Side-chain swaps in an antibody Fv against a pithovirus transmembrane protein

The binder, an antibody Fv, covered a largely helical surface of a transmembrane protein from pithoviruses, where aliphatic and aromatic side chains lay among charged ones beside a short loop. All structures and binding outcomes described here were predicted by computation, and none was measured.

Target sequence, possibly a single domain of the protein: MSARYLEAKKVYGEDPATLLRRMEAIYIHLSQKRNITCLELLNKWIAWDLIRSLYPIVSAYEKKIN

Starting Fv: VH: QVQLVQSGAEVKKPGSSVKVSCKASGGTSSSLSISWVRQAPGQGLEWMGWIHRRVGITNYAQKFQGRVIITADESSNTAYMELNSLKSEDTAVYYCAKNLMYLSGPSANGIIMWLDIWGQGTMVTVSS VL: DIVLTQTPLSLPVSLGDQASISCRSSQSLLDSNGNNNLHWYLQKPGQSPKLLIYKVSNRASGVPDRFSGSGSGTDFTLKISRVEAEDLGVYFCSQTDSSLRITFGAGTKLELK

A model of the two together, with the target as the first chain:
Amino acid sequence: MSARYLEAKKVYGEDPATLLRRMEAIYIHLSQKRNITCLELLNKWIAWDLIRSLYPIVSAYEKKIN
Amino acid sequence: QVQLVQSGAEVKKPGSSVKVSCKASGGTSSSLSISWVRQAPGQGLEWMGWIHRRVGITNYAQKFQGRVIITADESSNTAYMELNSLKSEDTAVYYCAKNLMYLSGPSANGIIMWLDIWGQGTMVTVSS
Amino acid sequence: DIVLTQTPLSLPVSLGDQASISCRSSQSLLDSNGNNNLHWYLQKPGQSPKLLIYKVSNRASGVPDRFSGSGSGTDFTLKISRVEAEDLGVYFCSQTDSSLRITFGAGTKLELK
């Protein structure tokens, strides 16, 4: 398991691939929702930031194990 | 890695205003959320507010509501904290710090937030 | 507003001692997902604060494993198994509430006897 993947798991306290999928689901849901609240808008961009941080880590890890 | 560099020390008279800058640099992504925290000499830490730069949403501590204005300039990757109607008890070191935000639940509920990277601090002295 | 009460406010130690710092919250910090929004910072003399522990028990990058955090709800503890000279300074606990406002404990000064 790559060092970056293990570090991300420690930082967030969950499996990075699982976290990435959960953030993607949240982002997609809020992107499709009409009349979102200010808090939902904040949550959408929190999810986006996490996706940007996690995607390279998870993608590199999945290439290695495939 | 992200670094936060703040503007220099300031000496102000009571009743005036101060505006402190916090420029983010380095790393692969810019900091999107910045808190401001102050520390009076020999005292503890006091959170003032934060801004999320991408969406421009702000949140202020009740104590500073009406006196503090936190803004950001996306083009220069810089956040600002302006404190108005200065008093001698506003003498403090003012820090900016990057908020790291995390969603704890399976849906968009439960934001966990902590102060990941801190600036070097800006001393603001208010004296007559 | 959520109040964080740290004890002790001053903790004199000898190098190599164990140290334990308490942070008590006026309201439960446990959310409906089982998470606590409680963090620890260390401010060494003459320096900016630095993140030490986040989400109760997770060490920040570069923090040695002699630091550990525990607790849930209203009672939280930071432990240092063997104090070193570089550990001296003021330790602050911090929480983020449901309105995304932050408060800090008053701090615990870890100092030599």

Residues are numbered sequentially along each chain. Binder residues are marked VH or VL, and unmarked residues belong to the target. At the start, CDR-H2 lay against L41, L42 and W45, CDR-H3 stretched from Y12 and R22 to N43 and I46, and VL met the backbone from K10 to Y12. In each round a script made swaps in the parent, the best design up to that point.

Round 1. For VH H52F with VH P106D, the model expected binding to hold, and the parent was kept. In CDR-H2, the histidine had packed against L42, while the phenylalanine also reached W45 and I46, a hydrophobic patch chemically suited to a nonpolar ring. In CDR-H3, the proline had grazed R22 and I26, and the aspartate made no lasting contact. The wider packing brought no net gain in this pairing.

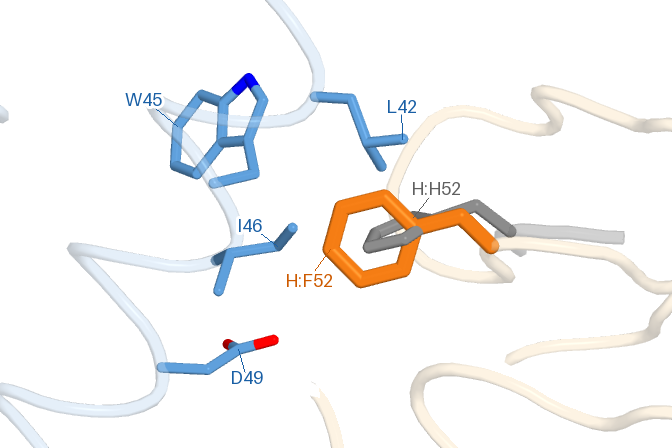
VH H52F beside target L42, W45, I46 and D49, with the old side chain in gray, the new one in orange and target residues in blue. Throughout, dashed lines are the polar contacts of just the one model drawn; the text follows the consensus of the predictions, so the two can differ.

Round 2. After VH S29R and VH I57N, the binder was predicted to hold the target more loosely than the parent did, and the pair was dropped. Neither serine nor arginine at VH 29, in CDR-H1, engaged the target. VH I57, in CDR-H2, had brushed C38 and L42, whereas the asparagine brushed only L42, against which VH V55 now packed. These small shifts did not explain the decline.

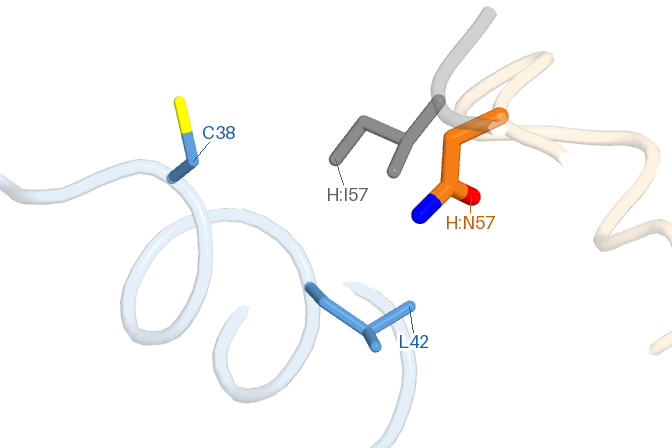
VH I57N with target C38 and L42.

Round 3. With VH I57K and VH G105N in place, the binder appeared in the model to match the parent, which stayed. The lysine had no stable contact, and VH V55 again settled against L42. In CDR-H3, the backbone hydrogen bond from VH G105 to R22 gave way to a light touch of asparagine on R22 and I26, and VH A108 stopped packing against N43. That hydrogen bond therefore seemed dispensable here.

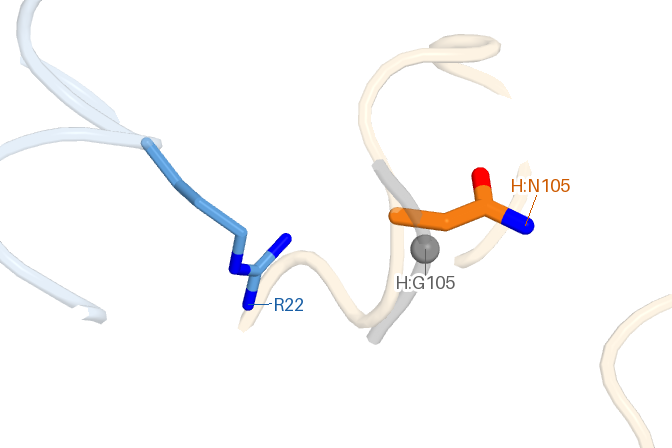
VH G105N with target R22.

Round 4. Introducing VH L32T and VH Y102Q decreased the predicted affinity, and neither was kept. VH 32, in CDR-H1, had no steady contact in either form. In CDR-H3, VH Y102 had packed against Y12 and L19 and hydrogen-bonded to E14, R22 and the Y12 backbone; glutamine retained only the packing on Y12. VH M101 gained L42, but backbone-mediated bonds from VH L103 to R22, VL Y54 to K10 and VL K55 to Y12 disappeared. The likely cause was loss of the tyrosine, which offers both a broad ring and a polar tip, although the paired swap left this unproven.

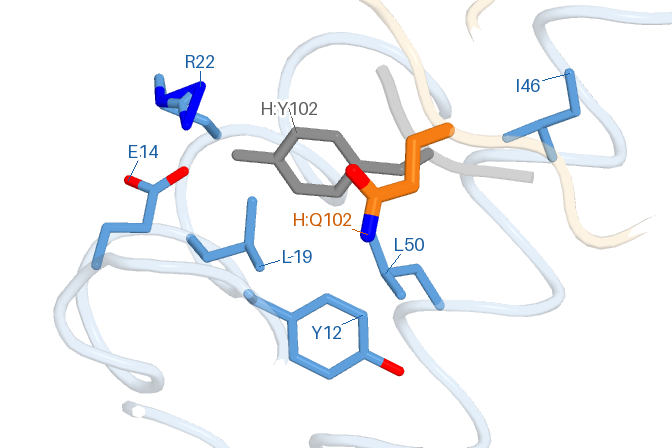
VH Y102Q among target Y12, E14, L19, R22, I46 and L50.

Round 5. The VH H52A and VH R54K variant, set against the parent, was an equivalent binder in the prediction and did not replace it. Alanine scarcely reached L42, where histidine had packed. Also in CDR-H2, the lysine lay against W45 as the arginine had, without its close approach to the like-charged R52. Either both changes were minor, or reduced repulsion offset the lost packing.

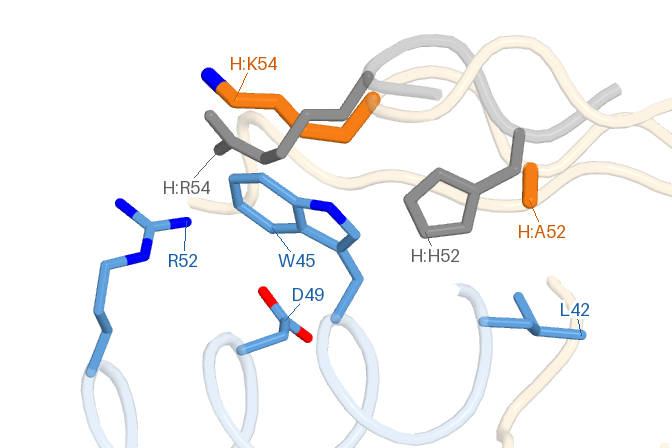
VH R54K and VH H52A with target L42, W45, D49 and R52.

Round 6. For VL Y54W with VL S61H, the model expected little change in binding, and the parent stood. The framework residue VL Y54 had packed against V11 and hydrogen-bonded to the backbone of K10 and V11. Tryptophan, which lacks the hydroxyl, packed against Y12 instead, and VL K55 lost its bond to the Y12 backbone. In CDR-L2, the faint contact of VL 61 with E7 vanished. The tyrosine's hydrogen bonds thus appeared replaceable.

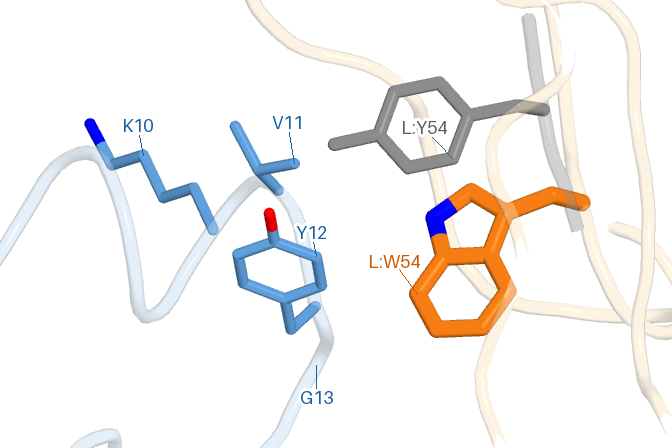
VL Y54W with target K10, V11, Y12 and G13.

Round 7. After VH H52F and VL Y54A, the binder was predicted to grip the target far more tightly, and this variant became the parent. The phenylalanine packed against L42 and W45, while VH V55 let go of W45. The alanine made no steady contact, but VL N58 in CDR-L2 now packed against V11 and hydrogen-bonded to the backbone of V11 and Y12. Removing the bulky ring plausibly let this small amide approach the main chain. Because VH H52F had brought no gain alongside VH P106D in round 1, the benefit probably involved VL Y54A, alone or with the phenylalanine.

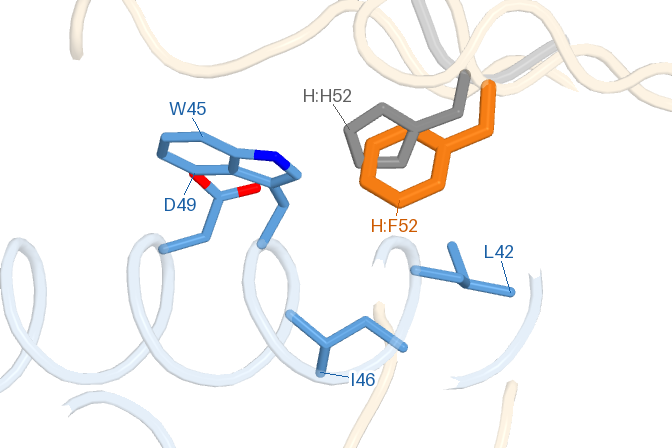
VH H52F with target L42, W45, I46 and D49.

Round 8. With VH R54K and VH P106D in place, modelled binding was level with that of the new parent, which was retained. Lysine preserved the packing on W45, and aspartate skimmed R22 and I26 just as proline had. Hydrogen bonds from VL N58 to the Y12 backbone and from VL S61 to E7 lapsed without evident cost. An acid near R22 offered no visible advantage.

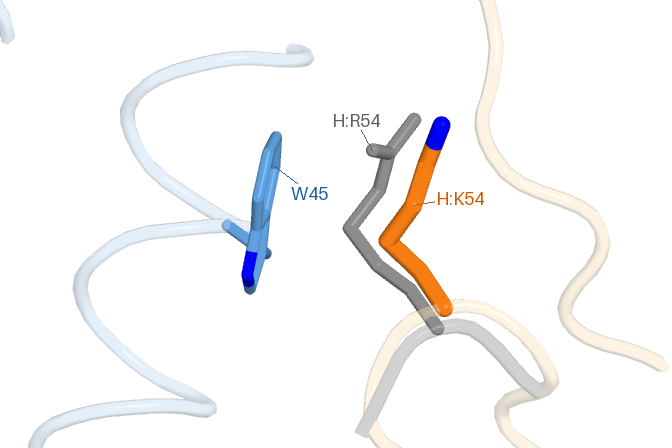
VH R54K with target W45.

Round 9. Introducing VH L103Y and VH G105L sharply decreased the predicted affinity, and the pair was rejected. VH L103 had sat among M23, I26, N43, I46 and A47, and its backbone, like that of VH G105, had bonded to R22. The variant could not be placed reliably on the target, so no new contacts could be read. A pocket that fitted leucine may have been too tight for tyrosine, though the added bulk at VH 105 could also have disrupted the loop.

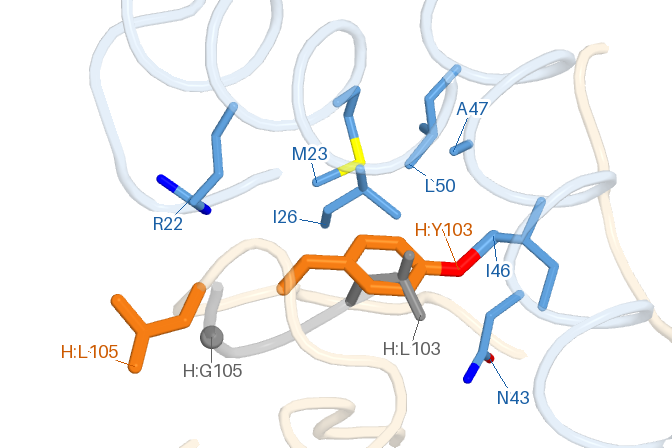
VH L103Y and VH G105L with target R22, M23, I26, N43, I46, A47 and L50.

Round 10. The VH S104D and VL N58D variant was computed to be a much weaker binder than the parent and was discarded. VH 104, in CDR-H3, only grazed R22 before and after. VL D58 gave up the asparagine's packing and backbone bonds at V11 and Y12 and merely brushed G13. Aspartate cannot donate a hydrogen bond to a backbone carbonyl, which may explain part of the loss. Added packing of VH F52 on I46 and VH V55 on W45 did not compensate.

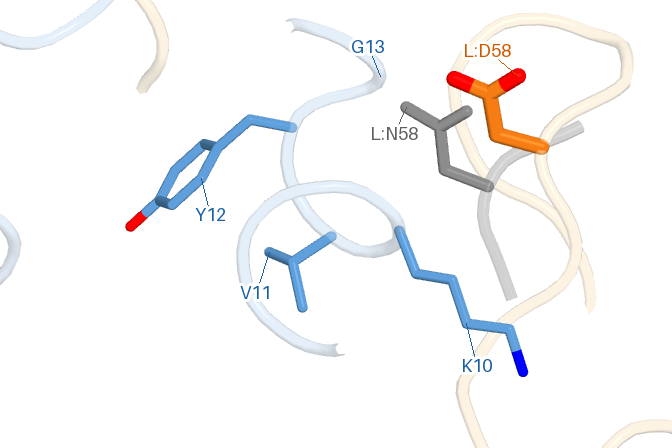
VL N58D with target K10, V11, Y12 and G13.

Round 11. For VH G105D with VL A60D, the model expected binding to fall steeply, so the parent remained. VH D105 lost the backbone bond to R22, and the slight contact of VL 60, in CDR-L2, moved from E7 to V11. CDR-H3 rearranged: VH A108 left N43 for L39, while VH P106 packed against I26 and bonded to N43 through its backbone. VL N58 also lost its bond to Y12. Since asparagine at VH 105 had been tolerated, the added negative charge at either site was a likelier cause than the loss of glycine itself.

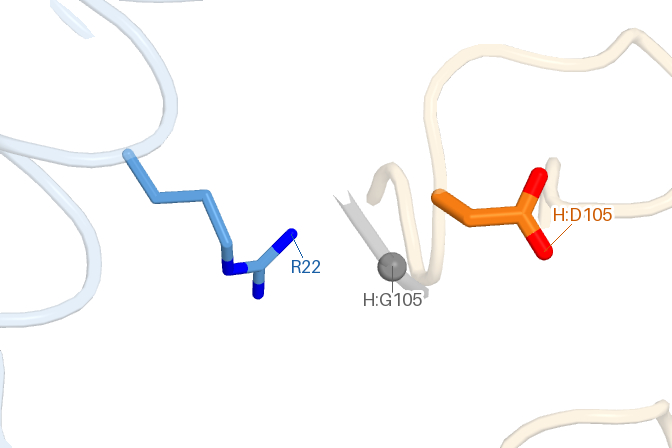
VH G105D with target R22.

Round 12. After VH Y102F and VH S104L, the predicted hold on the target was far looser than the parent's, and both swaps were set aside. Phenylalanine packed against Y12 and L50 but lost L19 and the hydrogen bonds to E14 and R22. The leucine, like the serine, hardly met R22. VH F52 gained I46, whereas VL N58 released V11 and VH A108 no longer packed against N43. Together with round 4, this suggested that the site needed both ring and hydroxyl, although the leucine may have shared the blame.

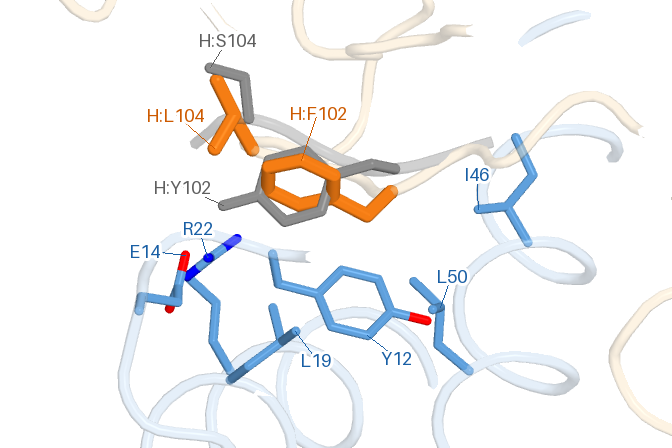
VH Y102F and VH S104L with target Y12, E14, L19, R22, I46 and L50.

Round 13. With VH S104R and VL R59L in place, the modelled binder fell far short of the parent and was not kept. VH R104 gained a backbone bond to R22 but brought a positive charge next to it, and the bonds from VH G105 to R22 and VL N58 to Y12 were lost. In CDR-L2, VL L59 removed a like-charge approach to K10 and barely reached that residue. Acidic, hydrophobic and basic replacements of VH S104 had now all accompanied large declines, hinting at a need for small size, though each had a partner swap.

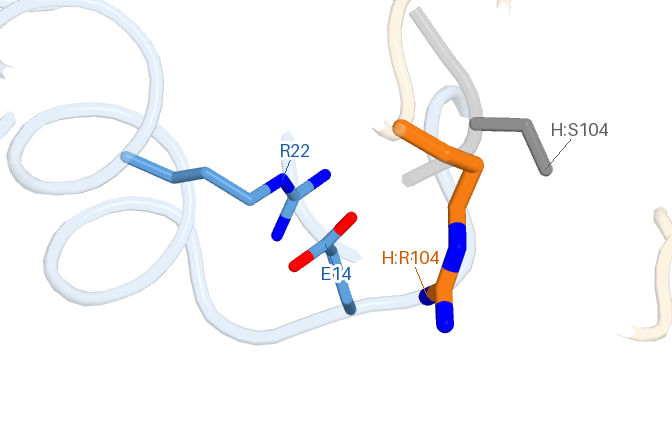
VH S104R with target E14 and R22.

Round 14. Introducing VH S30H and VH I57W left the predicted affinity essentially unchanged, and the parent was kept. In CDR-H1, the histidine brushed D49 as well as the R52 that serine had skimmed. The tryptophan packed against C38 and L42, where the parent's isoleucine had no steady contact. Extra hydrophobic coverage at this edge apparently added little.

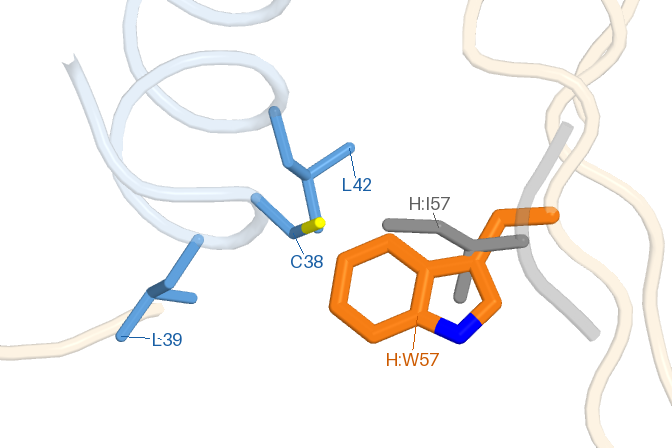
VH I57W with target C38, L39 and L42.

Round 15. The VH R54K and VH L100G variant was a stronger binder than the parent in the prediction, and it became the new parent. Lysine again kept W45. In CDR-H3, glycine abandoned the leucine's marginal contact with Y12. Elsewhere, VH L32 came to pack against W45, I46 and D49, while VH F52 left W45. As VH R54K had appeared in two neutral pairs, the glycine was the likelier contributor, perhaps by giving VH L32 room to reach the helix, but it was never tested alone.

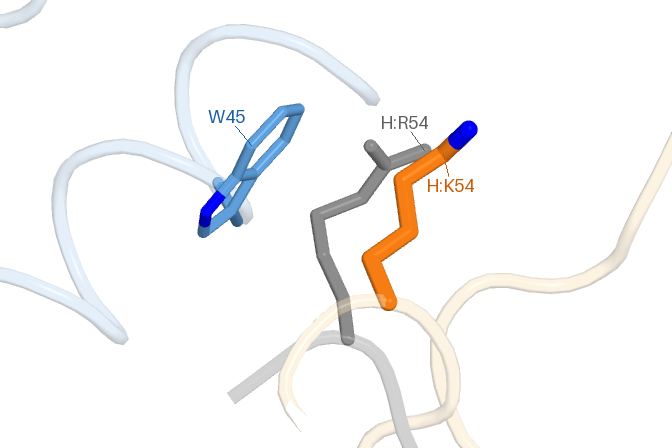
VH R54K with target W45.

Round 16. For VH G105R with VL R59Y, the model expected binding to fall, and the parent was unchanged. VH R105 only grazed R22, whose backbone-mediated bond passed to VH S104. VH I57 gained L42 and VH P106 gained I26, but VH L103 lost I46 and A47, and VH A108 lost I26. VL 59 touched K10 and V11 lightly in both forms. A long cation beside R22 may have unsettled CDR-H3 and partly unseated VH L103.

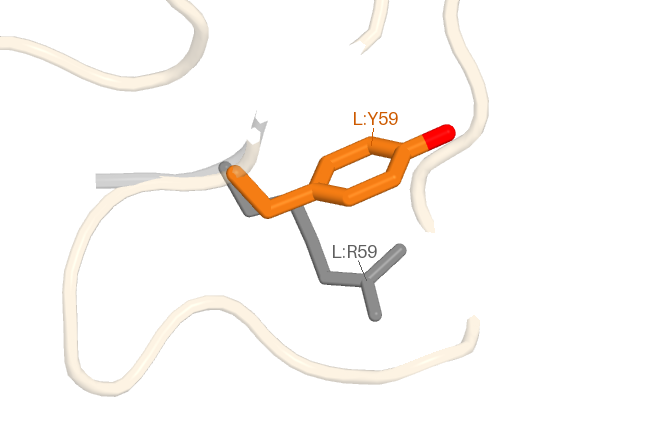
VL R59Y, with no target residue near enough to be drawn.

Round 17. After VH K54V and VL N58Q, the binder was predicted to hold on more loosely than the parent, and the pair was dropped. Valine still packed against W45. Glutamine moved the asparagine's packing and backbone bond from V11 to G13, and VH A108 lost I26. The longer amide may have overshot its site, consistent with the drift away from V11 in round 10, although a cost from the valine could not be excluded.

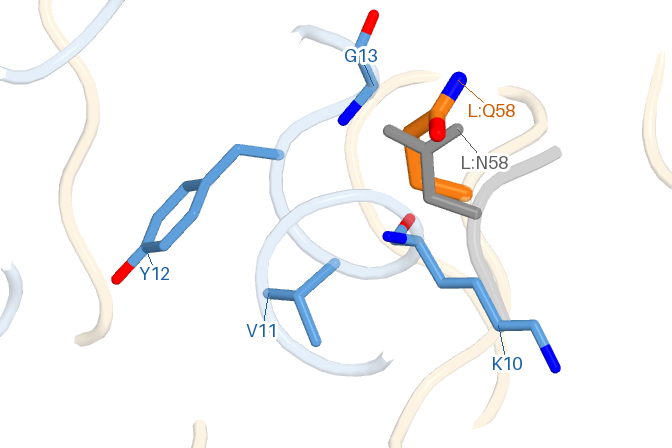
VL N58Q with target K10, V11, Y12 and G13.

The best design was that of round 15, carrying VH H52F, VH R54K, VH L100G and VL Y54A. It was predicted to bind far better than the starting Fv, with a confidently modelled interface.

Final Fv: VH: QVQLVQSGAEVKKPGSSVKVSCKASGGTSSSLSISWVRQAPGQGLEWMGWIFRKVGITNYAQKFQGRVIITADESSNTAYMELNSLKSEDTAVYYCAKNGMYLSGPSANGIIMWLDIWGQGTMVTVSS VL: DIVLTQTPLSLPVSLGDQASISCRSSQSLLDSNGNNNLHWYLQKPGQSPKLLIAKVSNRASGVPDRFSGSGSGTDFTLKISRVEAEDLGVYFCSQTDSSLRITFGAGTKLELK

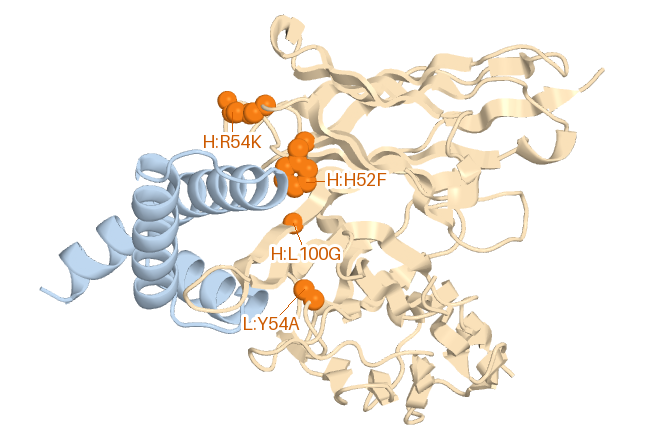
The whole final complex, with the target in pale blue, the binder in pale orange and side chains that differ from the start as orange spheres.

The predictions favored a binder centered on CDR-H3, with tyrosine at VH 102 to pack on Y12 and L19 and bond to E14 and R22, and leucine at VH 103 to fill the pocket between M23, I26, N43, I46 and A47. Small residues around them suited the backbone bonds from VH G105 to R22 and VH A108 to N43. The patch of L41, L42, W45 and I46 took nonpolar packing from VH L32, F52, V55, M101 and I111, with lysine or arginine at VH 54 against W45. The backbone at V11 and Y12 was best met by a short neutral amide at VL 58, alongside VL K55. Both gains included a reduction in size, to alanine at VL 54 and glycine at VH 100, which seemed to let other residues reach the target.

With the caveat that every swap was tested in a pair, the predictions argued against removing the ring or hydroxyl of VH Y102, enlarging VH L103 or VH S104, placing charged or bulky groups at VH 105, and charging or lengthening VL N58.